The binder, an antibody Fv, covered a largely helical surface of a 14-3-3 domain-containing protein, where exposed hydrophobic side chains lay among charged and polar ones. All structures and outcomes described here were computational predictions, and none was measured in an assay.

Target sequence: MKGDYHRYLAEFQHTDDRKKSSNDALEAYKSAQTIASQELPPTHPIRLGLALNFSVFYYEIMSSPDRACHLAKQAFDDAIAELDTLSEESYKDSTLIMQLLRDNLTLWTSDQDENPSGTGEDPQVEDL

Starting design: VH: QVQLQQPGTDLVKPGASVKLSCKASGYTFLIDDIHWVKQRPGQGLEWIGNIDYEDGDINQNEKFKNKATLTVDKSSSTAYMHLSSLTSEDSAVYYCAISWLKAKYWGQGTTLTVSS VL: DIVMTQSQKFMSTSVGDRVSVTCKASQNVGLKLAWYQQKPGQSPKALIYSAFFRDSGVPDRFTGSGSGTDFTLTISDVQSEDLTEYFCEQDRVSPYTFGGGTKLEIK

Binder residues carry the prefix H: (heavy chain) or L: (light chain), and target residues carry none. Numbering is sequential along each chain and follows no antibody scheme. At the outset, CDR-H3 and the framework residue L:Y49 met F76 and R102, CDR-L1 and CDR-L2 reached L83, and salt bridges joined H:D32 to K73 and L:D55 to R102. Each candidate was compared with its parent, the best design up to that point.

The L:L31F/L:V93S form of the binder was predicted to grip the target more tightly. In CDR-L1, phenylalanine rested on L83 as leucine had, perhaps offering it a broader surface, while neither residue at L:93 made a lasting contact. Elsewhere, H:L30 gained contact with T109 and H:Y27 lost its hydrogen bond to Q112. The comparison could not separate the two substitutions, and both were carried forward.

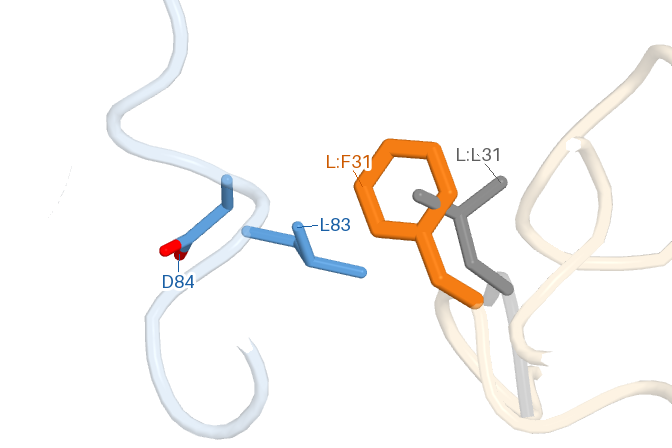
L:L31F beside L83 and D84, with the old side chain in gray, the new in orange and target residues in blue. These views use one predicted model apiece and draw its polar contacts as dashes; the text goes by what most predictions agree on, which may be fewer bonds.

With L:R54Q, predicted binding stayed about level. The CDR-L2 arginine had only grazed Q99, whereas glutamine formed a backbone hydrogen bond with it. Such a bond may do little more than replace one made to water. The parent was retained.

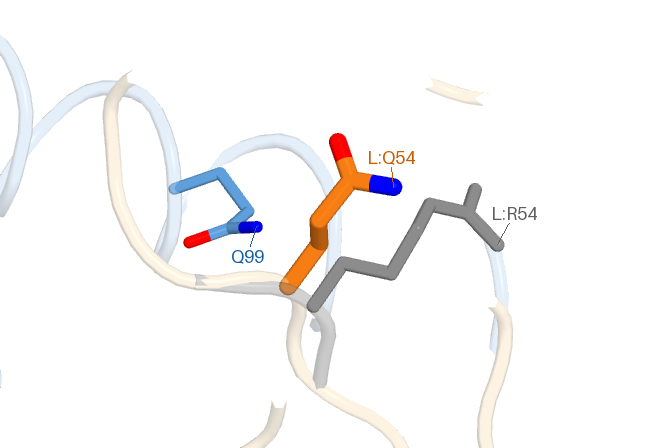
L:R54Q beside target residue Q99.

When L:S50Y/L:F53L was assessed, the binder underperformed the parent in the prediction. Tyrosine settled against I80 and L83, which serine had scarcely reached, but leucine only brushed L83, T95 and M98, where the L:F53 ring had lain. The H:D32 salt bridge and the contact of L:F31 with L83 also disappeared. The new packing apparently failed to repay these losses, although neither substitution could be blamed alone.

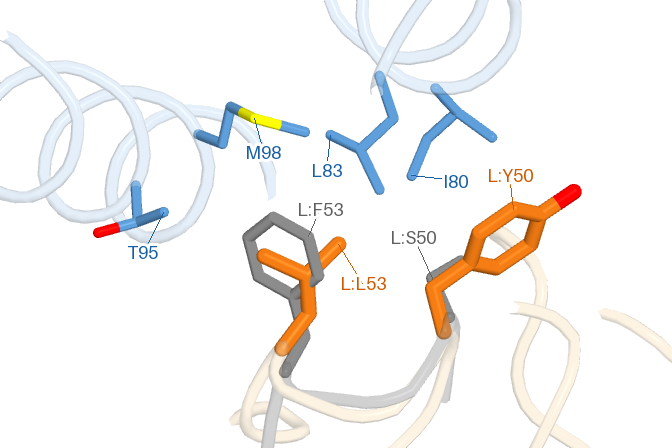
L:S50Y/L:F53L with I80, L83, T95 and M98.

L:F52I in the binder gave what was likely a better design, according to the prediction. Phenylalanine had lain against L83 and L86; isoleucine met Y91 instead, and H:K102 gained contact with F76. The compact, branched side chain may have fitted this edge of the hydrophobic surface more easily. This candidate became the parent.

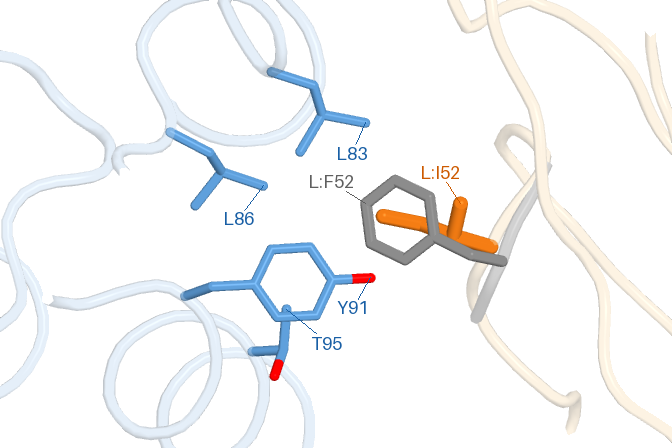
L:F52I among L83, L86, Y91 and T95.

As for the L:F31L variant, it was predicted to bind far worse. In this parent the ring spanned L83 and D84, whereas leucine reached only L83. The reversion isolated one member of the earlier pair and suggested that hydrophobicity was insufficient here without the breadth of the aromatic ring.

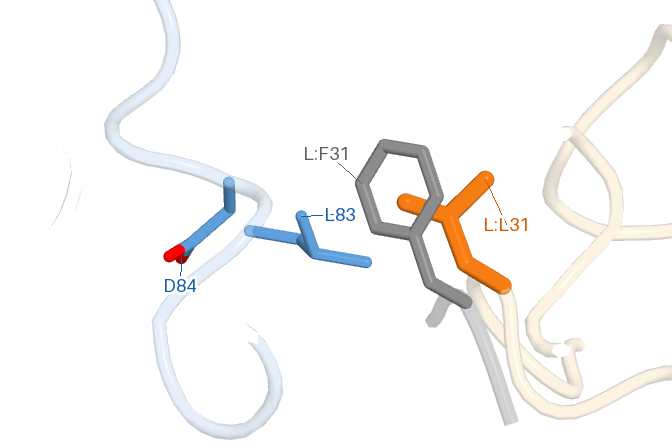
L:F31L beside L83 and D84.

Relative to the parent, H:L101F probably bound far worse, as modelled. The CDR-H3 residue kept its contacts with R102 and L105, including the backbone hydrogen bond to R102, but exchanged F76 for K73. Its neighbours suffered too, H:W100 losing T106 and H:K102 losing F76. The larger, rigid ring seemed to unsettle a loop that leucine had fitted well.

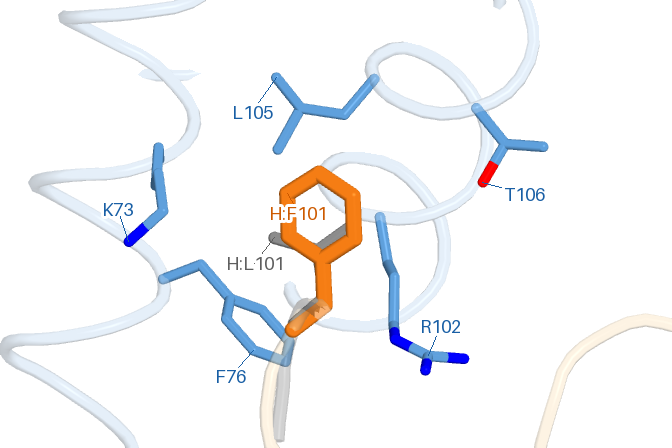
H:L101F with K73, F76, R102, L105 and T106.

The L:I52F/L:S93V form was computed to hold the target less tightly. The restored phenylalanine touched T95 as well as Y91, L:93 still made no stable contact, and H:K102 left F76. Although two residues changed, the result agreed with the earlier preference for isoleucine. Since both side chains now reached Y91, that contact alone could not explain the preference.

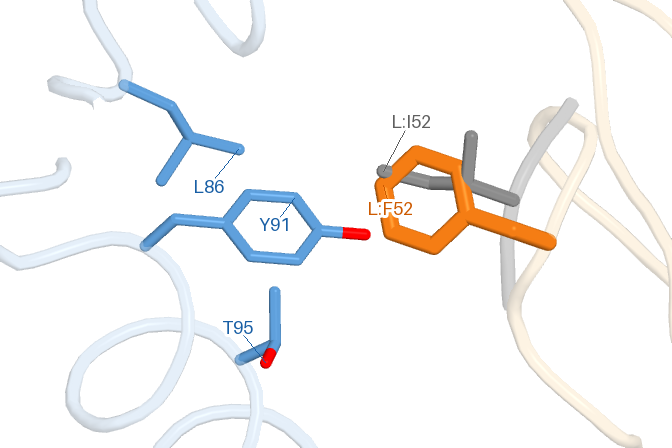
L:I52F near L86, Y91 and T95.

With H:L30K/H:A103P, predicted binding went down. The CDR-H1 leucine had bridged K73, L105 and T109, but lysine kept only T109. Proline, like alanine, hardly met R102, while H:W100 shifted from T106 to K73. Repulsion between the new lysine and K73, or a proline constraint on CDR-H3, could each have contributed.

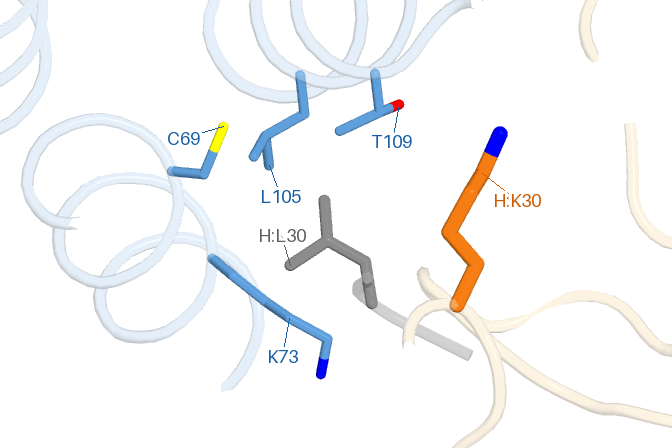
H:L30K with C69, K73, L105 and T109.

On assessment, H:W100D fell short of the parent in predicted binding. Tryptophan had leaned on T106; aspartate gave up that contact and made a backbone hydrogen bond to R102. It formed no salt bridge with the arginine, so the charge presumably offered little in return for the lost indole surface.

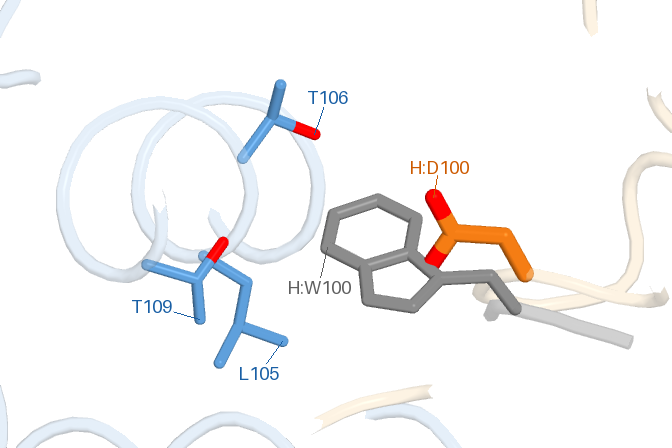
H:W100D near L105, T106 and T109.

Placing H:A103I in the Fv likely made a poorer binder, by the prediction. Isoleucine pressed against R102, which alanine had only skimmed, so the contacts did not explain the decline. One possibility was that added bulk was unwelcome beside an arginine already engaged by both chains.

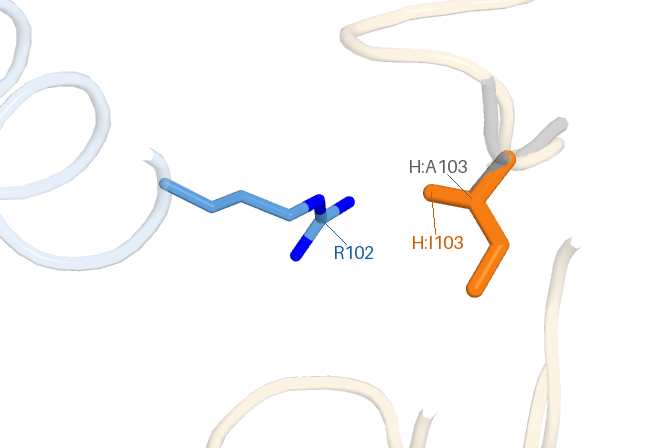
H:A103I beside target residue R102.

In the case of H:W100N/L:F53Y, the variant was predicted to bind far worse. It could not be placed reliably on the target, leaving its contacts unknown. In the parent, H:W100 had covered T106, and L:F53 had lain among I80, L83, T95 and M98. Both substitutions added polarity at packing positions, but their separate costs could not be judged.

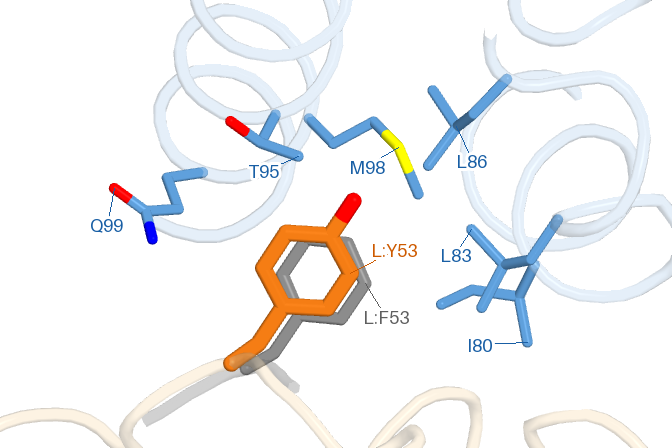
L:F53Y, with the variant laid onto the parent's pose, near I80, L83, T95 and M98.

Compared with the parent, L:Y49L was expected to bind far worse. Leucine still touched F76 and R102, but CDR-H3 lost the contacts of H:W100 with T106 and H:K102 with F76. New hydrogen bonds from H:Q1 and L:S56 did not compensate. The framework tyrosine may therefore have helped to seat the neighbouring loop in a way that an aliphatic residue could not.

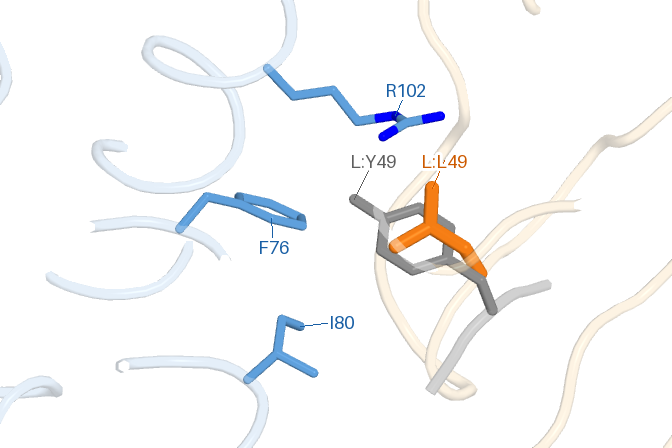
L:Y49L with F76, I80 and R102.

The L:F31S form had a far weaker predicted grip on the target. Serine lost D84 and scarcely reached L83, while L:F53 left M98 and CDR-H3 gave up some of its packing. As with leucine, the loss was consistent with a need for a broad ring at this position.

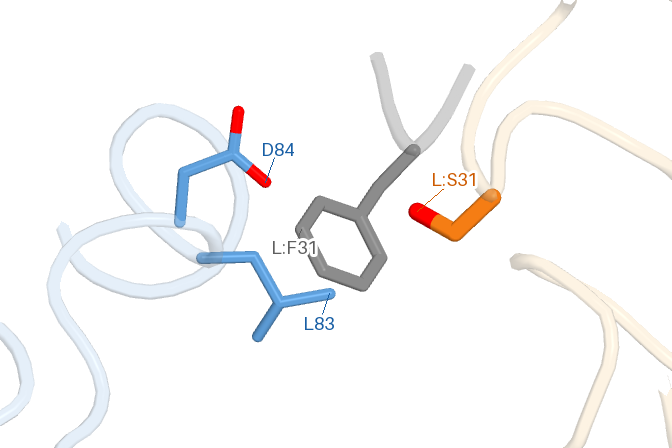
L:F31S beside L83 and D84.

With L:F31R, computed binding dropped. Arginine stayed against L83 but lost D84, forming no salt bridge despite their opposite charges, and CDR-H3 again lost packing. A long, flexible side chain appeared to be an incomplete replacement for phenylalanine.

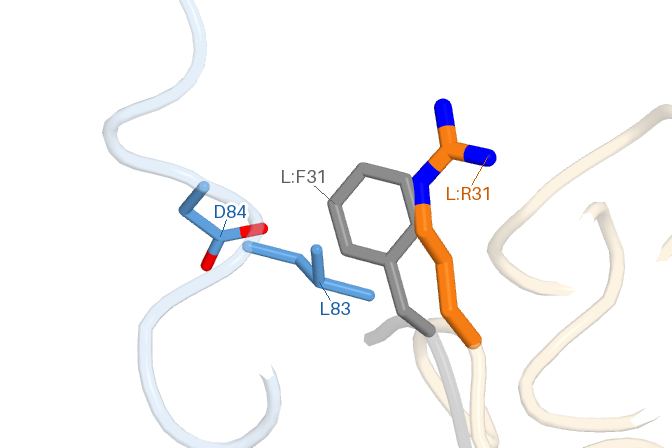
L:F31R beside L83 and D84.

Once assessed, H:F29M/L:Y49V trailed the parent in modelled binding. Methionine reached D66 from a CDR-H1 position that had made no stable contact in the parent, and H:Y27 gained a hydrogen bond to the same residue. Valine, however, lost F76 and retained only a glancing contact with R102. The earlier leucine result made removal of the tyrosine a plausible cause, though this pair did not isolate it.

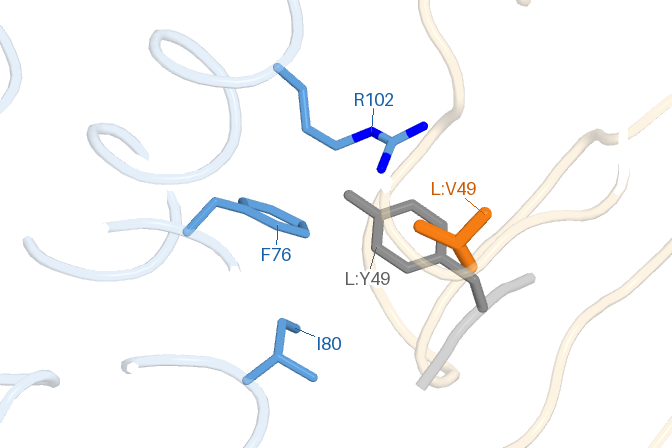
L:Y49V with F76, I80 and R102.

Relative to the parent, H:K102A probably bound better, as computed. Alanine kept the contacts that lysine had made with F76 and I80, although L:F53 lost I80. A methyl group apparently sufficed for this hydrophobic site, without the cost of restraining a long chain or drawing a charge out of water. The substitution was carried forward.

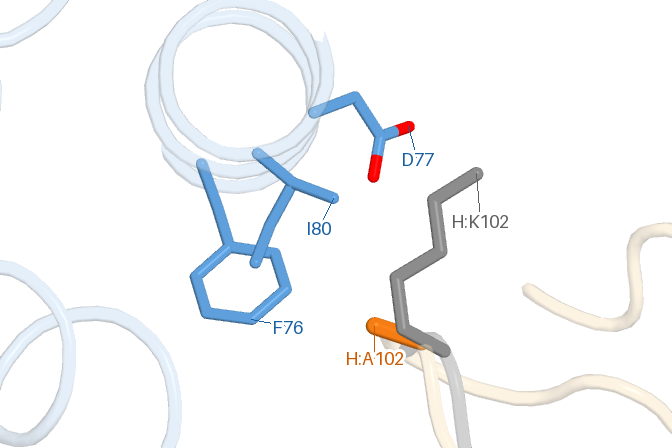
H:K102A with F76, D77 and I80.

The H:G26K/L:F53I form was predicted to grip less tightly than this new parent. Lysine, like glycine, made only marginal contact with D113. Isoleucine kept M98 but lost L83 and T95, while H:F29 gained T109. The reduced coverage in CDR-L2 offered a reasonable explanation, although a cost of replacing the flexible glycine could not be excluded.

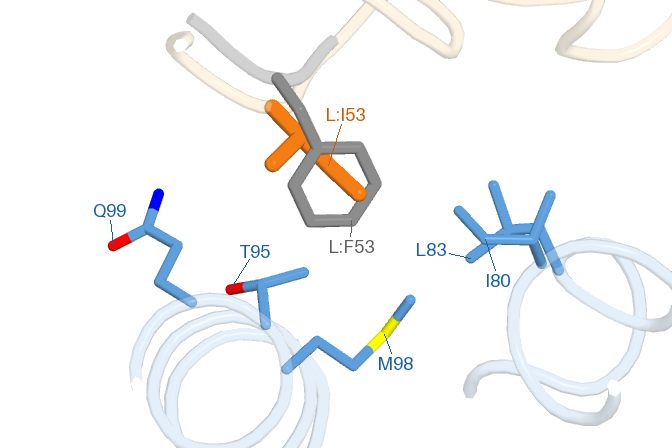
L:F53I among I80, L83, T95, M98 and Q99.

The best design overall was the H:K102A candidate, which carried H:K102A/L:L31F/L:F52I/L:V93S. It was predicted to bind far better than the starting design, and its interface was modelled with confidence.

Final design: VH: QVQLQQPGTDLVKPGASVKLSCKASGYTFLIDDIHWVKQRPGQGLEWIGNIDYEDGDINQNEKFKNKATLTVDKSSSTAYMHLSSLTSEDSAVYYCAISWLAAKYWGQGTTLTVSS VL: DIVMTQSQKFMSTSVGDRVSVTCKASQNVGFKLAWYQQKPGQSPKALIYSAIFRDSGVPDRFTGSGSGTDFTLTISDVQSEDLTEYFCEQDRSSPYTFGGGTKLEIK

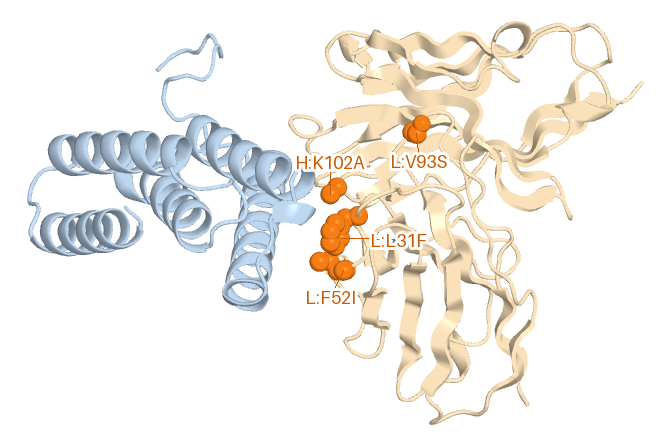
The final complex, with the target in pale blue, the binder in pale orange and side chains that differ from the start as orange spheres.

Taken together, the predictions favored closely fitted, largely nonpolar side chains over F76, I80, L83 and their neighbours. On the light chain, they called for phenylalanine at L:31 against L83 and D84, tyrosine at L:49 against F76 and R102, and the smaller isoleucine at L:52 beside Y91. Phenylalanine at L:53 also seemed worth keeping over L83, T95 and M98, though it was never changed alone. On the heavy chain, they favored tryptophan at H:100 on T106, leucine at H:101 among F76, R102 and L105, and alanine at H:102 and H:103, with less direct support for leucine at H:30. The salt bridges from H:D32 to K73 and L:D55 to R102 were present in the final model but went untested.

The predictions argued against shrinking the aromatic contacts, enlarging H:101 or H:103, and placing a charge at packing positions such as L:31, H:100 or H:102. Additional hydrogen bonds did not make up for lost packing on this surface.